The target is a bacterial proline iminopeptidase, an enzyme that removes N-terminal proline from peptides. The site on it combines several helices with their neighbouring loops, and the binder is a 72-residue minibinder.

Target sequence: MHDGPSHDGPMPGAPLEDGAFYVTVNGIRHWYRIAGAGKGTTPLVVIHGGPGGNVYNFERTIGPLLEAFATVIYYDQRGCGRSDRPASPADYSLPLLVSDLEGLRARLGLDRFIPLGFSFGGELALEYALAHPGRVERLILQAPTFCDPVRLAWIQLYGFYHVAAGQLKDRIAGLLAGDEPAPARLEQAWNLVDTETVDRFLFFDPAAARLNRRLWEESGLVNTGDMQRALAAQPQPPSRMEALSRIPVPALVMVGLHDRNVGVDLCRDISARLPQGRLVIFERSAHFPDIEEPERYAAEVRRFLGS

Starting binder: MKTVEEIVKELVKIVEDVIFGLGPQQIDQAISQVKKADNKEVYRKLLEYFEKKYPESGLAQEVVEVLRELLK

Structure prediction before any mutation:
């Protein structure tokens, strides 16, 4: 069984075929995989988070359920997973990531597609839709972030405070009372927490947290943090929440009720600013409804695609 | 042939990249890399490094606890 490197992808305009491939876009060799090509639907293109993660766990958990009714395309972003790493921190930026996705679309010959972005990948999907509005048929967003690192820092600081116990909780309370900018205090909180605390922060069900860790180990893939550090070192852009009104296509926003990383309120605000936004809340999930409630996740996606 | 110092330097980078990239989701990978060294002098130097540099990091202290067990 070989899930490793695959062949270079076909020439632009060739029919989509199931398999794993490489394609060079903007000088970086990207890994991608197509499943369900025979379904003939407008492709879902899965856009991973992190930043700096990959699509492996999504492929192995929710992927087969989506592939039962749709054409699904997975890819690892530059410097991520099975794709090549750029040489310099300067070779990471949100505009470059948007350009890479557009290059992938063009090389695959897709007129339009359906971005399915989760977490940071939701932010990438939204920015792509703003940059290339004619290429997006619909949007699917799982727990998306969008252009507000200060708000996210507060959400996550309080999320950690909520789930932490003992001396760790006291330490996080101290950070909440501190004087530094909220993003700097959040970084300090991440440097304090342990696996049990982060499991409670990201997951409703501890078994899902353990599955997620097993899949990361099985994959052999590592997020080194290079992309996050490069993006964090760049000037913080102003909030772009008002721009969401310019994305006219139907959009499904999905979030776990217990999501402490992004939170229901931010996802509600994003959904409300999208002219055709619809919010679905997963009552037995936190940050990963794709892992915690896969059958309901697939059903909601299927219903959305049929409407 | 790599010296103990070279191995420690490489493992420090690998463990830091793994732990502080996605943290707890990758912790088992970090621990696996440490164990592969199979060398008590390496373990002792890693223990000293992570104890000193990251005394309050929950994730780093999970690696420290593994190192302590390996040195028993």
């Amino acid at each position: 069984m070989h899930d490793g490197p695959s062949h270079d992808g076909p020439m632009p305009g060739a029919p989509l075929e199931d398999g794993a491939f490489y394609v060079t876009v903007n000088g970086i060799r990207h890994w991608y995989r197509i499943a369900g090509a025979g379904k003939g639907t407008t492709p879902l293109v899965v856009i991973h988070g992190g930043p700096g993660g990959n699509v492996y766990n999504f492929e192995r958990t929710i992927g087969p359920l989506l592939e039962a009714f749709a054409t699904v395309i997975y890819y690892d972003q530059r410097g991520c997973g099975r794709s090549d790493r750029p040489a310099s921190p300067a070779d990471y930026s949100l505009p470059l990531l948007v350009s890479d996705l557009e290059g992938l679309r063009a090389r695959l010959g897709l007129d339009r597609f359906i971005p399915l972005g989760f977490s940071f990948g939701g932010e990438l999907a939204l920015e792509y839709a703003l940059a290339h509005p004619g290429r997006v048929e619909r949007l699917i967003l799982q727990a998306p972030t969008f252009c507000d690192p200060v708000r996210l820092a507060w959400i996550q600081l309080y999320g950690f405070y909520h789930v932490a116990a003992g001396q760790l909780k006291d330490r996080i309370a101290g950070l909440l009372a501190g004087d530094e900018p909220a993003p700097a205090r959040l970084e300090q909180a991440w440097n304090l927490v342990d696996t049990e605390t982060v499991d409670r922060f990201l997951f409703f069900d501890p078994a899902a947290a353990r599955l997620n860790r097993r899949l990361w180990e099985e994959s052999g893939l590592v997020n080194t943090g290079d992309m996050q550090r490069a993006l964090a070192a760049q000037p913080q852009p102003p909030s772009r929440m008002e721009a969401l009104s310019r994305i006219p296509v139907p959009a499904l926003v999905m979030v776990g009720l217990h999501d402490r990383n992004v939170g229901v309120d931010l996802c509600r605000d994003i959904s409300a600013r999208l002219p055709q936004g619809r919010l679905v809340i997963f009552e037995r999930s936190a940050h990963f409804p794709d892992i915690e409630e896969p059958e309901r996740y697939a059903a909601e996606v299927r219903r959305f695609l049929g409407s | 042939m790599k010296t103990v110092e070279e191995i420690v330097k490489e493992l420090v980078k690998i463990v830091e990249d793994v732990i502080f990239g996605l943290g707890p989701q990758q912790i088992d990978q970090a621990i696996s890399q440490v164990k592969k060294a199979d060398n008590k002098e390496v373990y002792r130097k890693l223990l000293e490094y992570f104890e000193k540099k990251y005394p309050e990091s929950g994730l780093a202290q999970e690696v420290v606890e593994v190192l302590r067990e390996l040195l028993k």

The starting binder mainly meets two stretches of the target, one from L192 to V198 and the other from W216 to R229. Nothing here has been measured: structures and outcomes alike are computed predictions.

## Trial 1: Q33N

The binder's Q33, in helix 2, has no consistent contact with the target. What happens when it is shortened to asparagine?

Result: Predicted binding is about the same, and the starting design remains the current lead. N33 also finds no lasting partner, which probably explains the indifference. Elsewhere, binder Q25 loses its hydrogen bond to target W216 at no evident cost.

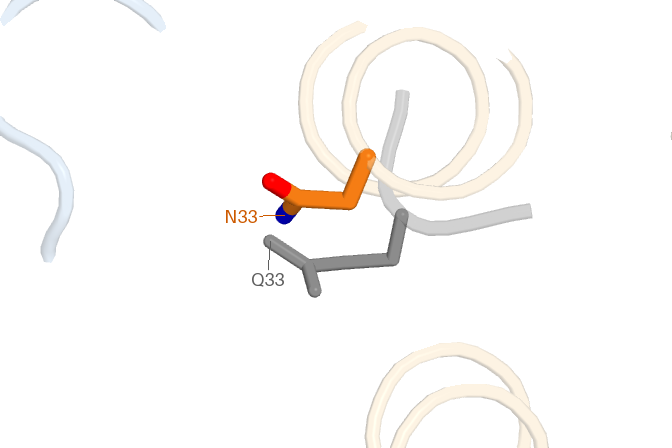
Q33N, with the old side chain gray and the new one orange; target residues, blue in close-ups, are too distant to appear here. These views use one predicted model apiece and draw its polar contacts as dashes; only those that persist from model to model count as bonds in the text.

## Trial 2: Q26I

In a binder loop, Q26 lies against target W216, V222 and N223 and hydrogen-bonds to the N223 backbone. How does isoleucine compare?

Result: The variant is predicted to bind worse and is set aside. I26 still touches W216 and N223, but loses V222 and the hydrogen bond. Backbone bonds from binder G58 and L59 to the target also rearrange. A likely cause is that a hydrocarbon cannot replace the amide as a partner for the target's backbone.

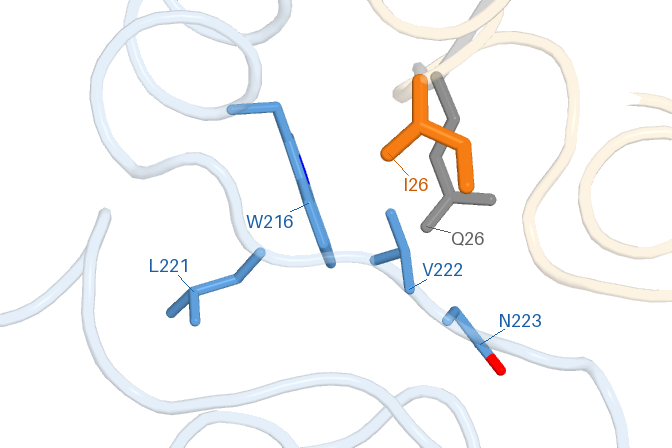
Q26I beside target W216, L221, V222 and N223.

## Trial 3: E62L

E62, in the binder's helix 4, rests against target T195 and hydrogen-bonds to its side chain and backbone. It also sits near the like charge of target D194. What does leucine do here?

Result: This design is predicted to bind far worse, so E62 stays. The variant cannot be placed reliably on the target, leaving its contacts unknown. Leucine removes any repulsion from D194, but its side chain cannot accept hydrogen bonds, and those to T195 presumably matter much more.

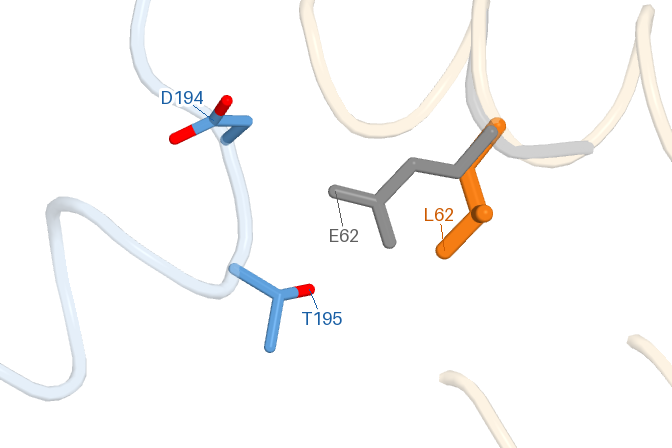
E62L, laid onto the earlier design's pose, with target D194 and T195.

## Trial 4: Q29L

Q29, in the binder's helix 2, hydrogen-bonds to the backbones of target W216 and L221 and touches E217. How does the design fare with leucine instead?

Result: It is predicted to bind far better and becomes the current lead. L29 nestles among target W216, E217, G220 and V222. Other contacts shift too: binder I14 reaches target V222, binder L22 trades target N223 for Q228, and binder P24 trades target T195 for W190. The tryptophan and valine offer a nonpolar surface, and covering it probably repays the lost hydrogen bonds, which glutamine could also make with water.

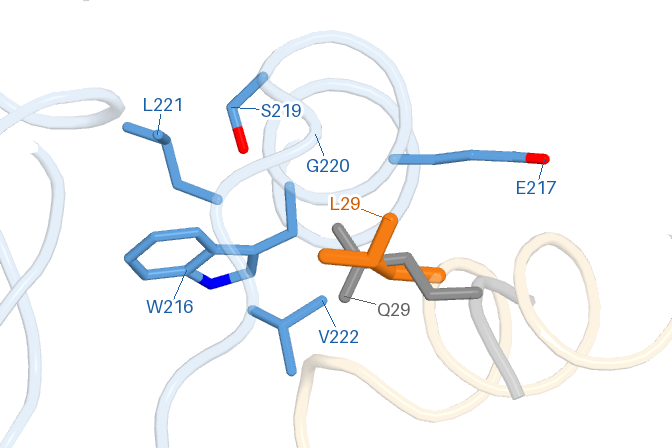
Q29L among target W216, E217, G220, L221 and V222.

## Trial 5: K13A

In the current lead, K13 of helix 1 forms a salt bridge with target D226 while lying near the positive charge of target R229. What follows from trimming it to alanine?

Result: The variant is predicted to bind far worse, and K13 is kept. A13 makes no lasting contact, and losses appear elsewhere, including the backbone bond between binder G58 and target L192. Position 13 seems to need a polar side chain long enough to reach the target around D226.

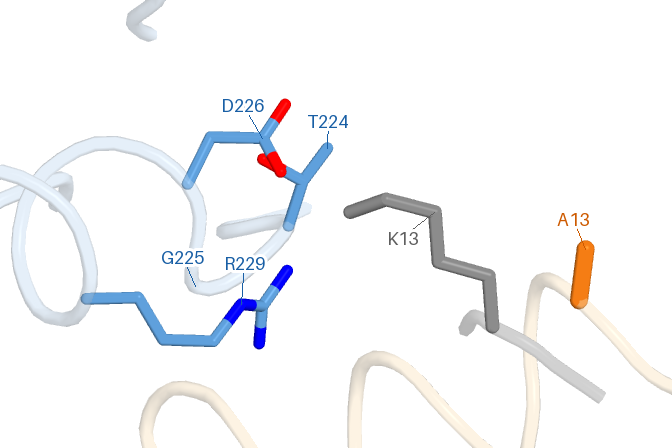
K13A facing target T224, G225, D226 and R229.

## Trial 6: F20K

The binder's F20, in helix 1, leans on target N191. What is the effect of exchanging its ring for a lysine?

Result: The design is predicted to bind better, so the current lead now carries F20K/Q29L. K20 only grazes target W190 and N191, while binder S57 settles against N191 and gains a backbone hydrogen bond with it. Since lysine itself touches so little, the benefit may come from removing a bulky ring and letting the S57 loop approach.

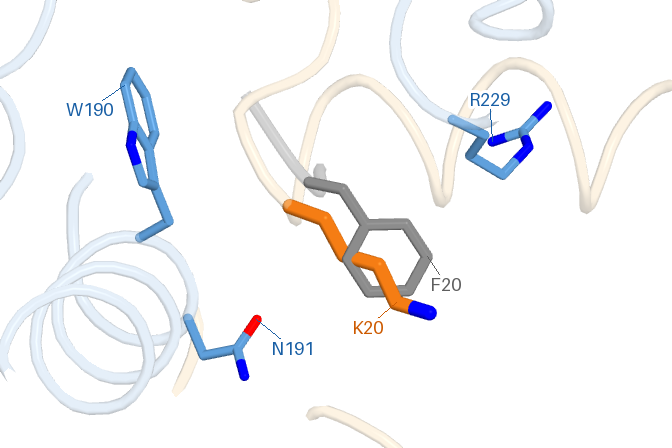
F20K near target W190, N191 and R229.

## Trial 7: L59V

L59, in the binder's helix 4, shares a backbone hydrogen bond with target V193 and contacts V193, D194 and T195. How does the smaller valine compare?

Result: Predicted binding hardly changes, and the current lead stands. V59 keeps the backbone bond and the D194 contact, suggesting that the main chain matters most here. Binder S57 lets go of target N191 without a clear penalty, so that contact is unlikely to explain trial 6 by itself.

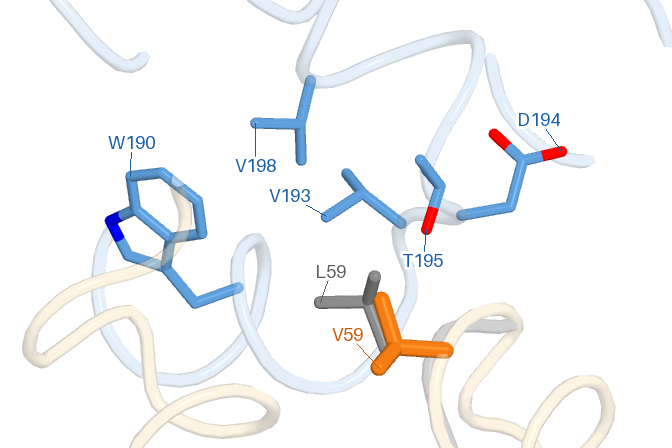
L59V with target W190, V193, D194, T195 and V198.

## Trial 8: P24M

The binder's loop residue P24 touches target W190. What happens with a longer, more flexible methionine?

Result: The variant is predicted to bind about as well, and P24 stays. M24 keeps W190 and adds target L202. Its neighbour Q25 leaves target W216 and F288 while gaining D199, F203 and R213. The loop may simply be exchanging one set of contacts for a comparable one.

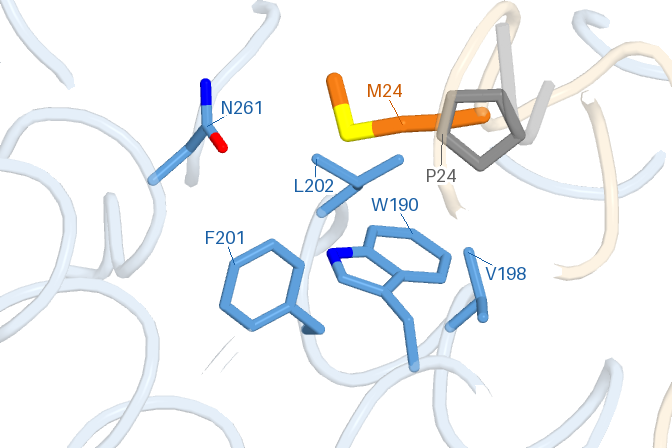
P24M with target W190, V198, F201 and L202.

## Trial 9: Q33Y

In the current lead, binder Q33 now touches target V222. What does a tyrosine do in its place?

Result: There is no clear change in predicted binding, and the mutation is not kept. Y33 gives up V222 for a hydrogen bond to the backbone of target G220. Together with trial 1, this suggests a peripheral position that accepts side chains of quite different sizes.

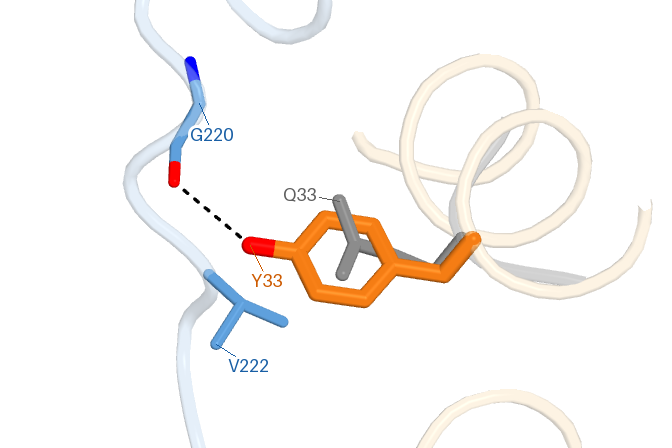
Q33Y beside target G220 and V222.

## Trial 10: L59I

Binder L59 lies along target V193 to T195, bonded to the V193 backbone. Does it matter if the side chain branches earlier, as in isoleucine?

Result: The two are predicted to bind similarly, so leucine remains. I59 holds the backbone bond and touches V193 and D194, though no longer T195. As with valine, the preserved main-chain bond probably counts for more than side-chain shape.

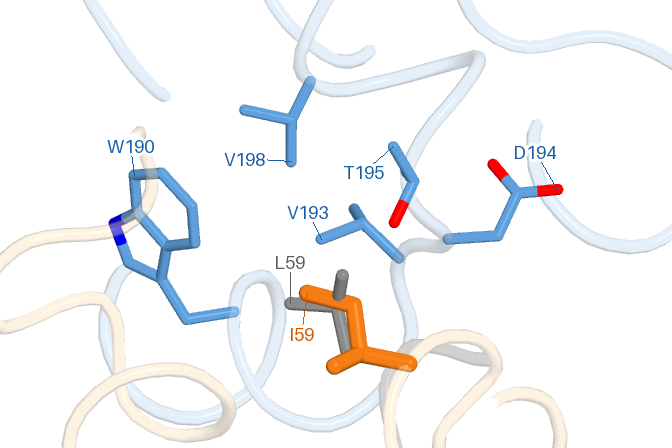
L59I alongside target W190, V193, D194, T195 and V198.

## Trial 11: E62D

Binder E62 touches target T195 and hydrogen-bonds to its side chain and backbone, close to target D194. What if the acid is one carbon shorter?

Result: Predicted binding holds level, and the current lead is unchanged. D62 keeps the hydrogen bonds while losing the packing against T195, and binder L59 gains contact with target W190 and V198. Set beside E62L, this points to the carboxylate as the important feature, with some freedom in length.

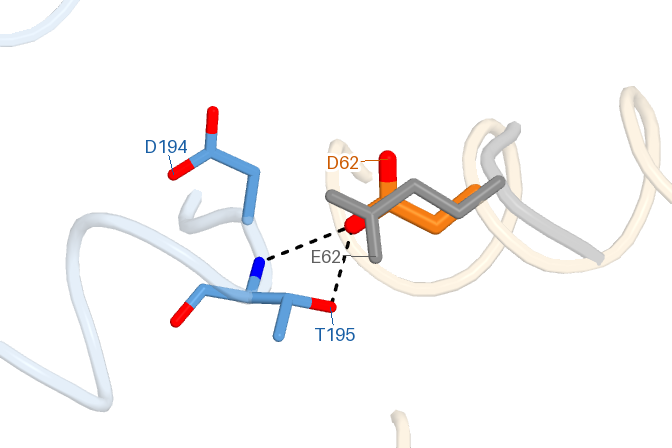
E62D next to target D194 and T195.

## Trial 12: K13H

Binder K13 now hydrogen-bonds to the backbone of target T224, besides pairing with D226 near R229. How does histidine fare?

Result: It is predicted to bind about equally and is not adopted. H13 loses the salt bridge, keeps the T224 bond and adds a hydrogen bond to R229. Apparently other polar contacts can stand in for the salt bridge, an option alanine lacks.

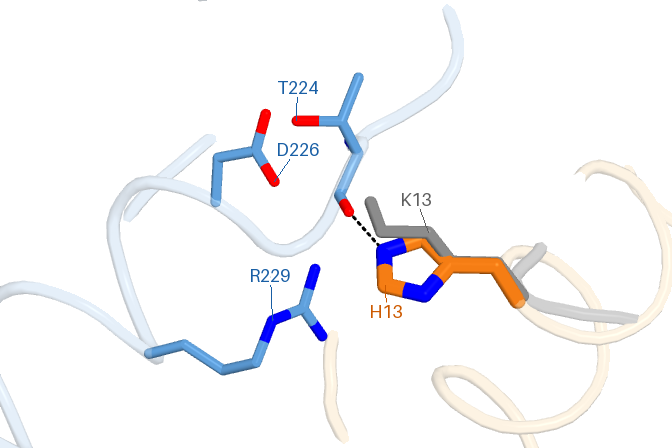
K13H facing target T224, D226 and R229.

## Trial 13: L59Y

The binder's L59 covers target V193, D194 and T195 and bonds to the V193 backbone. What comes of placing a large aromatic residue here?

Result: Modelled binding is much the same, and L59 is retained. Y59 keeps those contacts and extends to target V198, while binder S57 loses target N191 and binder Q33 loses target V222. There seems to be room for a ring, but no net reward for it.

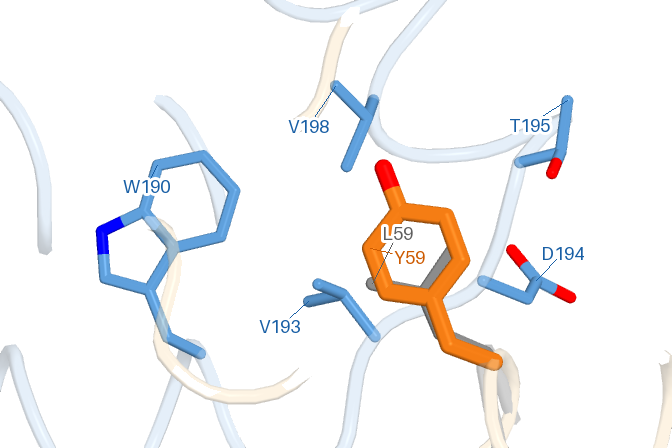
L59Y near target W190, V193, D194, T195 and V198.

## Trial 14: K20A

Binder K20 only brushes target W190 and N191. What happens when it is cut back to alanine?

Result: The variant is predicted to bind about as well as the current lead, which keeps K20. A20 makes slight contact with W190, and binder I19 now touches N191. This supports the inference that F20K helps by removing phenylalanine, with little owed to lysine's charge.

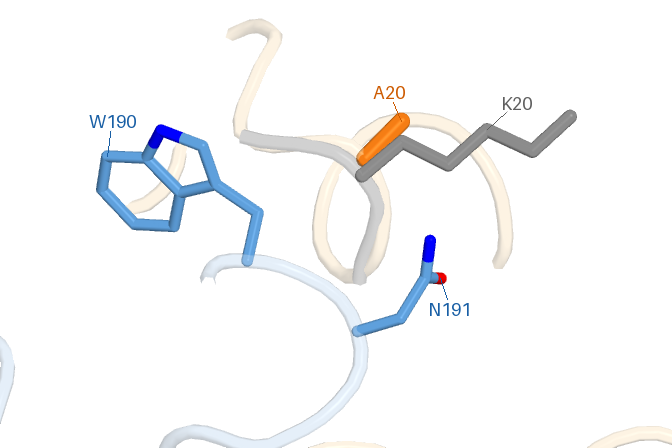
K20A beside target W190 and N191.

## Trial 15: K13R

The binder's K13 engages target D226 and the T224 backbone, with target R229 nearby. How does arginine compare?

Result: Predicted binding is essentially unchanged, so lysine stays. R13 keeps the salt bridge and remains near R229, but loses the T224 bond. Arginine and histidine each preserve a different part of lysine's contacts, suggesting that more than one kind of polar link will serve.

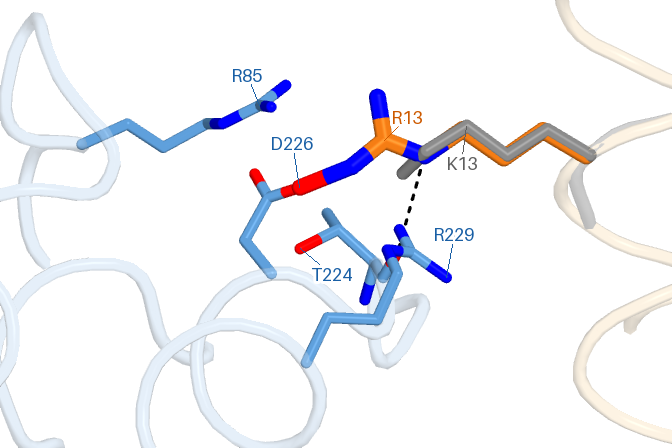
K13R with target R85, T224, D226 and R229.

## Trial 16: I14L

I14, in the binder's helix 1, sits against target V222. What does its isomer leucine do?

Result: The design is predicted to bind about the same, and I14 is kept. L14 only skims V222, so a close fit here probably contributes little.

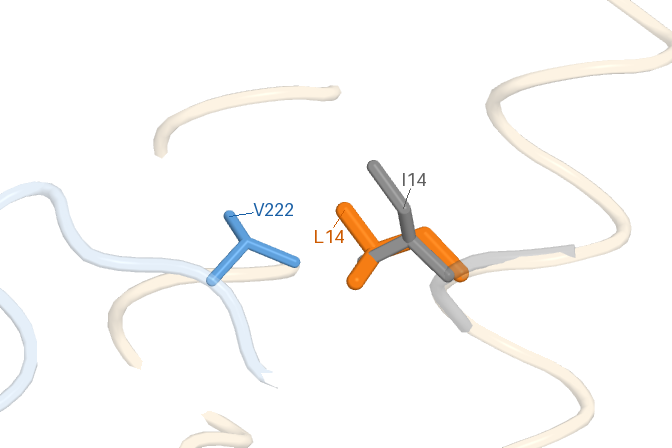
I14L next to target V222.

## What the predictions favor

The best design overall carries F20K/Q29L and is predicted to bind far better than the starting binder, with a confidently modelled interface.

Final binder: MKTVEEIVKELVKIVEDVIKGLGPQQIDLAISQVKKADNKEVYRKLLEYFEKKYPESGLAQEVVEVLRELLK

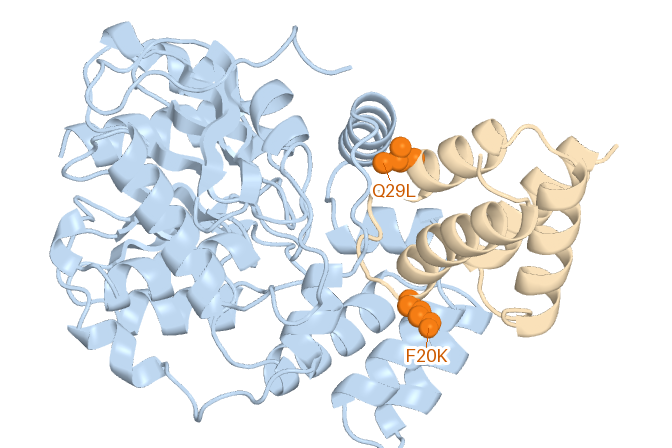
The final complex, with the target pale blue, the binder pale orange and the side chains changed by F20K/Q29L as orange spheres.

The predictions favor a binder that combines one nonpolar patch with several polar anchors. The largest gain comes from leucine at binder position 29, against target W216 and V222. Position 62 favors a carboxylate, from glutamate or aspartate, that hydrogen-bonds to target T195. Position 13 favors lysine, arginine or histidine, each able to make polar contacts between target T224 and R229. At position 26, glutamine bonded to the backbone of target N223 is preferred over isoleucine.

Binder G58 and L59 meet target L192 and V193 backbone to backbone, and position 59 accepts valine, isoleucine or tyrosine as readily as leucine. Binder positions 14, 24 and 33 tolerate the substitutions tried, without gain.

The predictions argue against phenylalanine at binder position 20, where lysine or alanine does better, against alanine at 13, and against aliphatic replacements at 26 and 62. Trading a polar side chain for a hydrocarbon pays at 29 but costs at 26 and 62, although all three originally hydrogen-bond to the target's backbone. On this target, the predictions appear to favor that trade where the new side chain gains nonpolar surface to cover.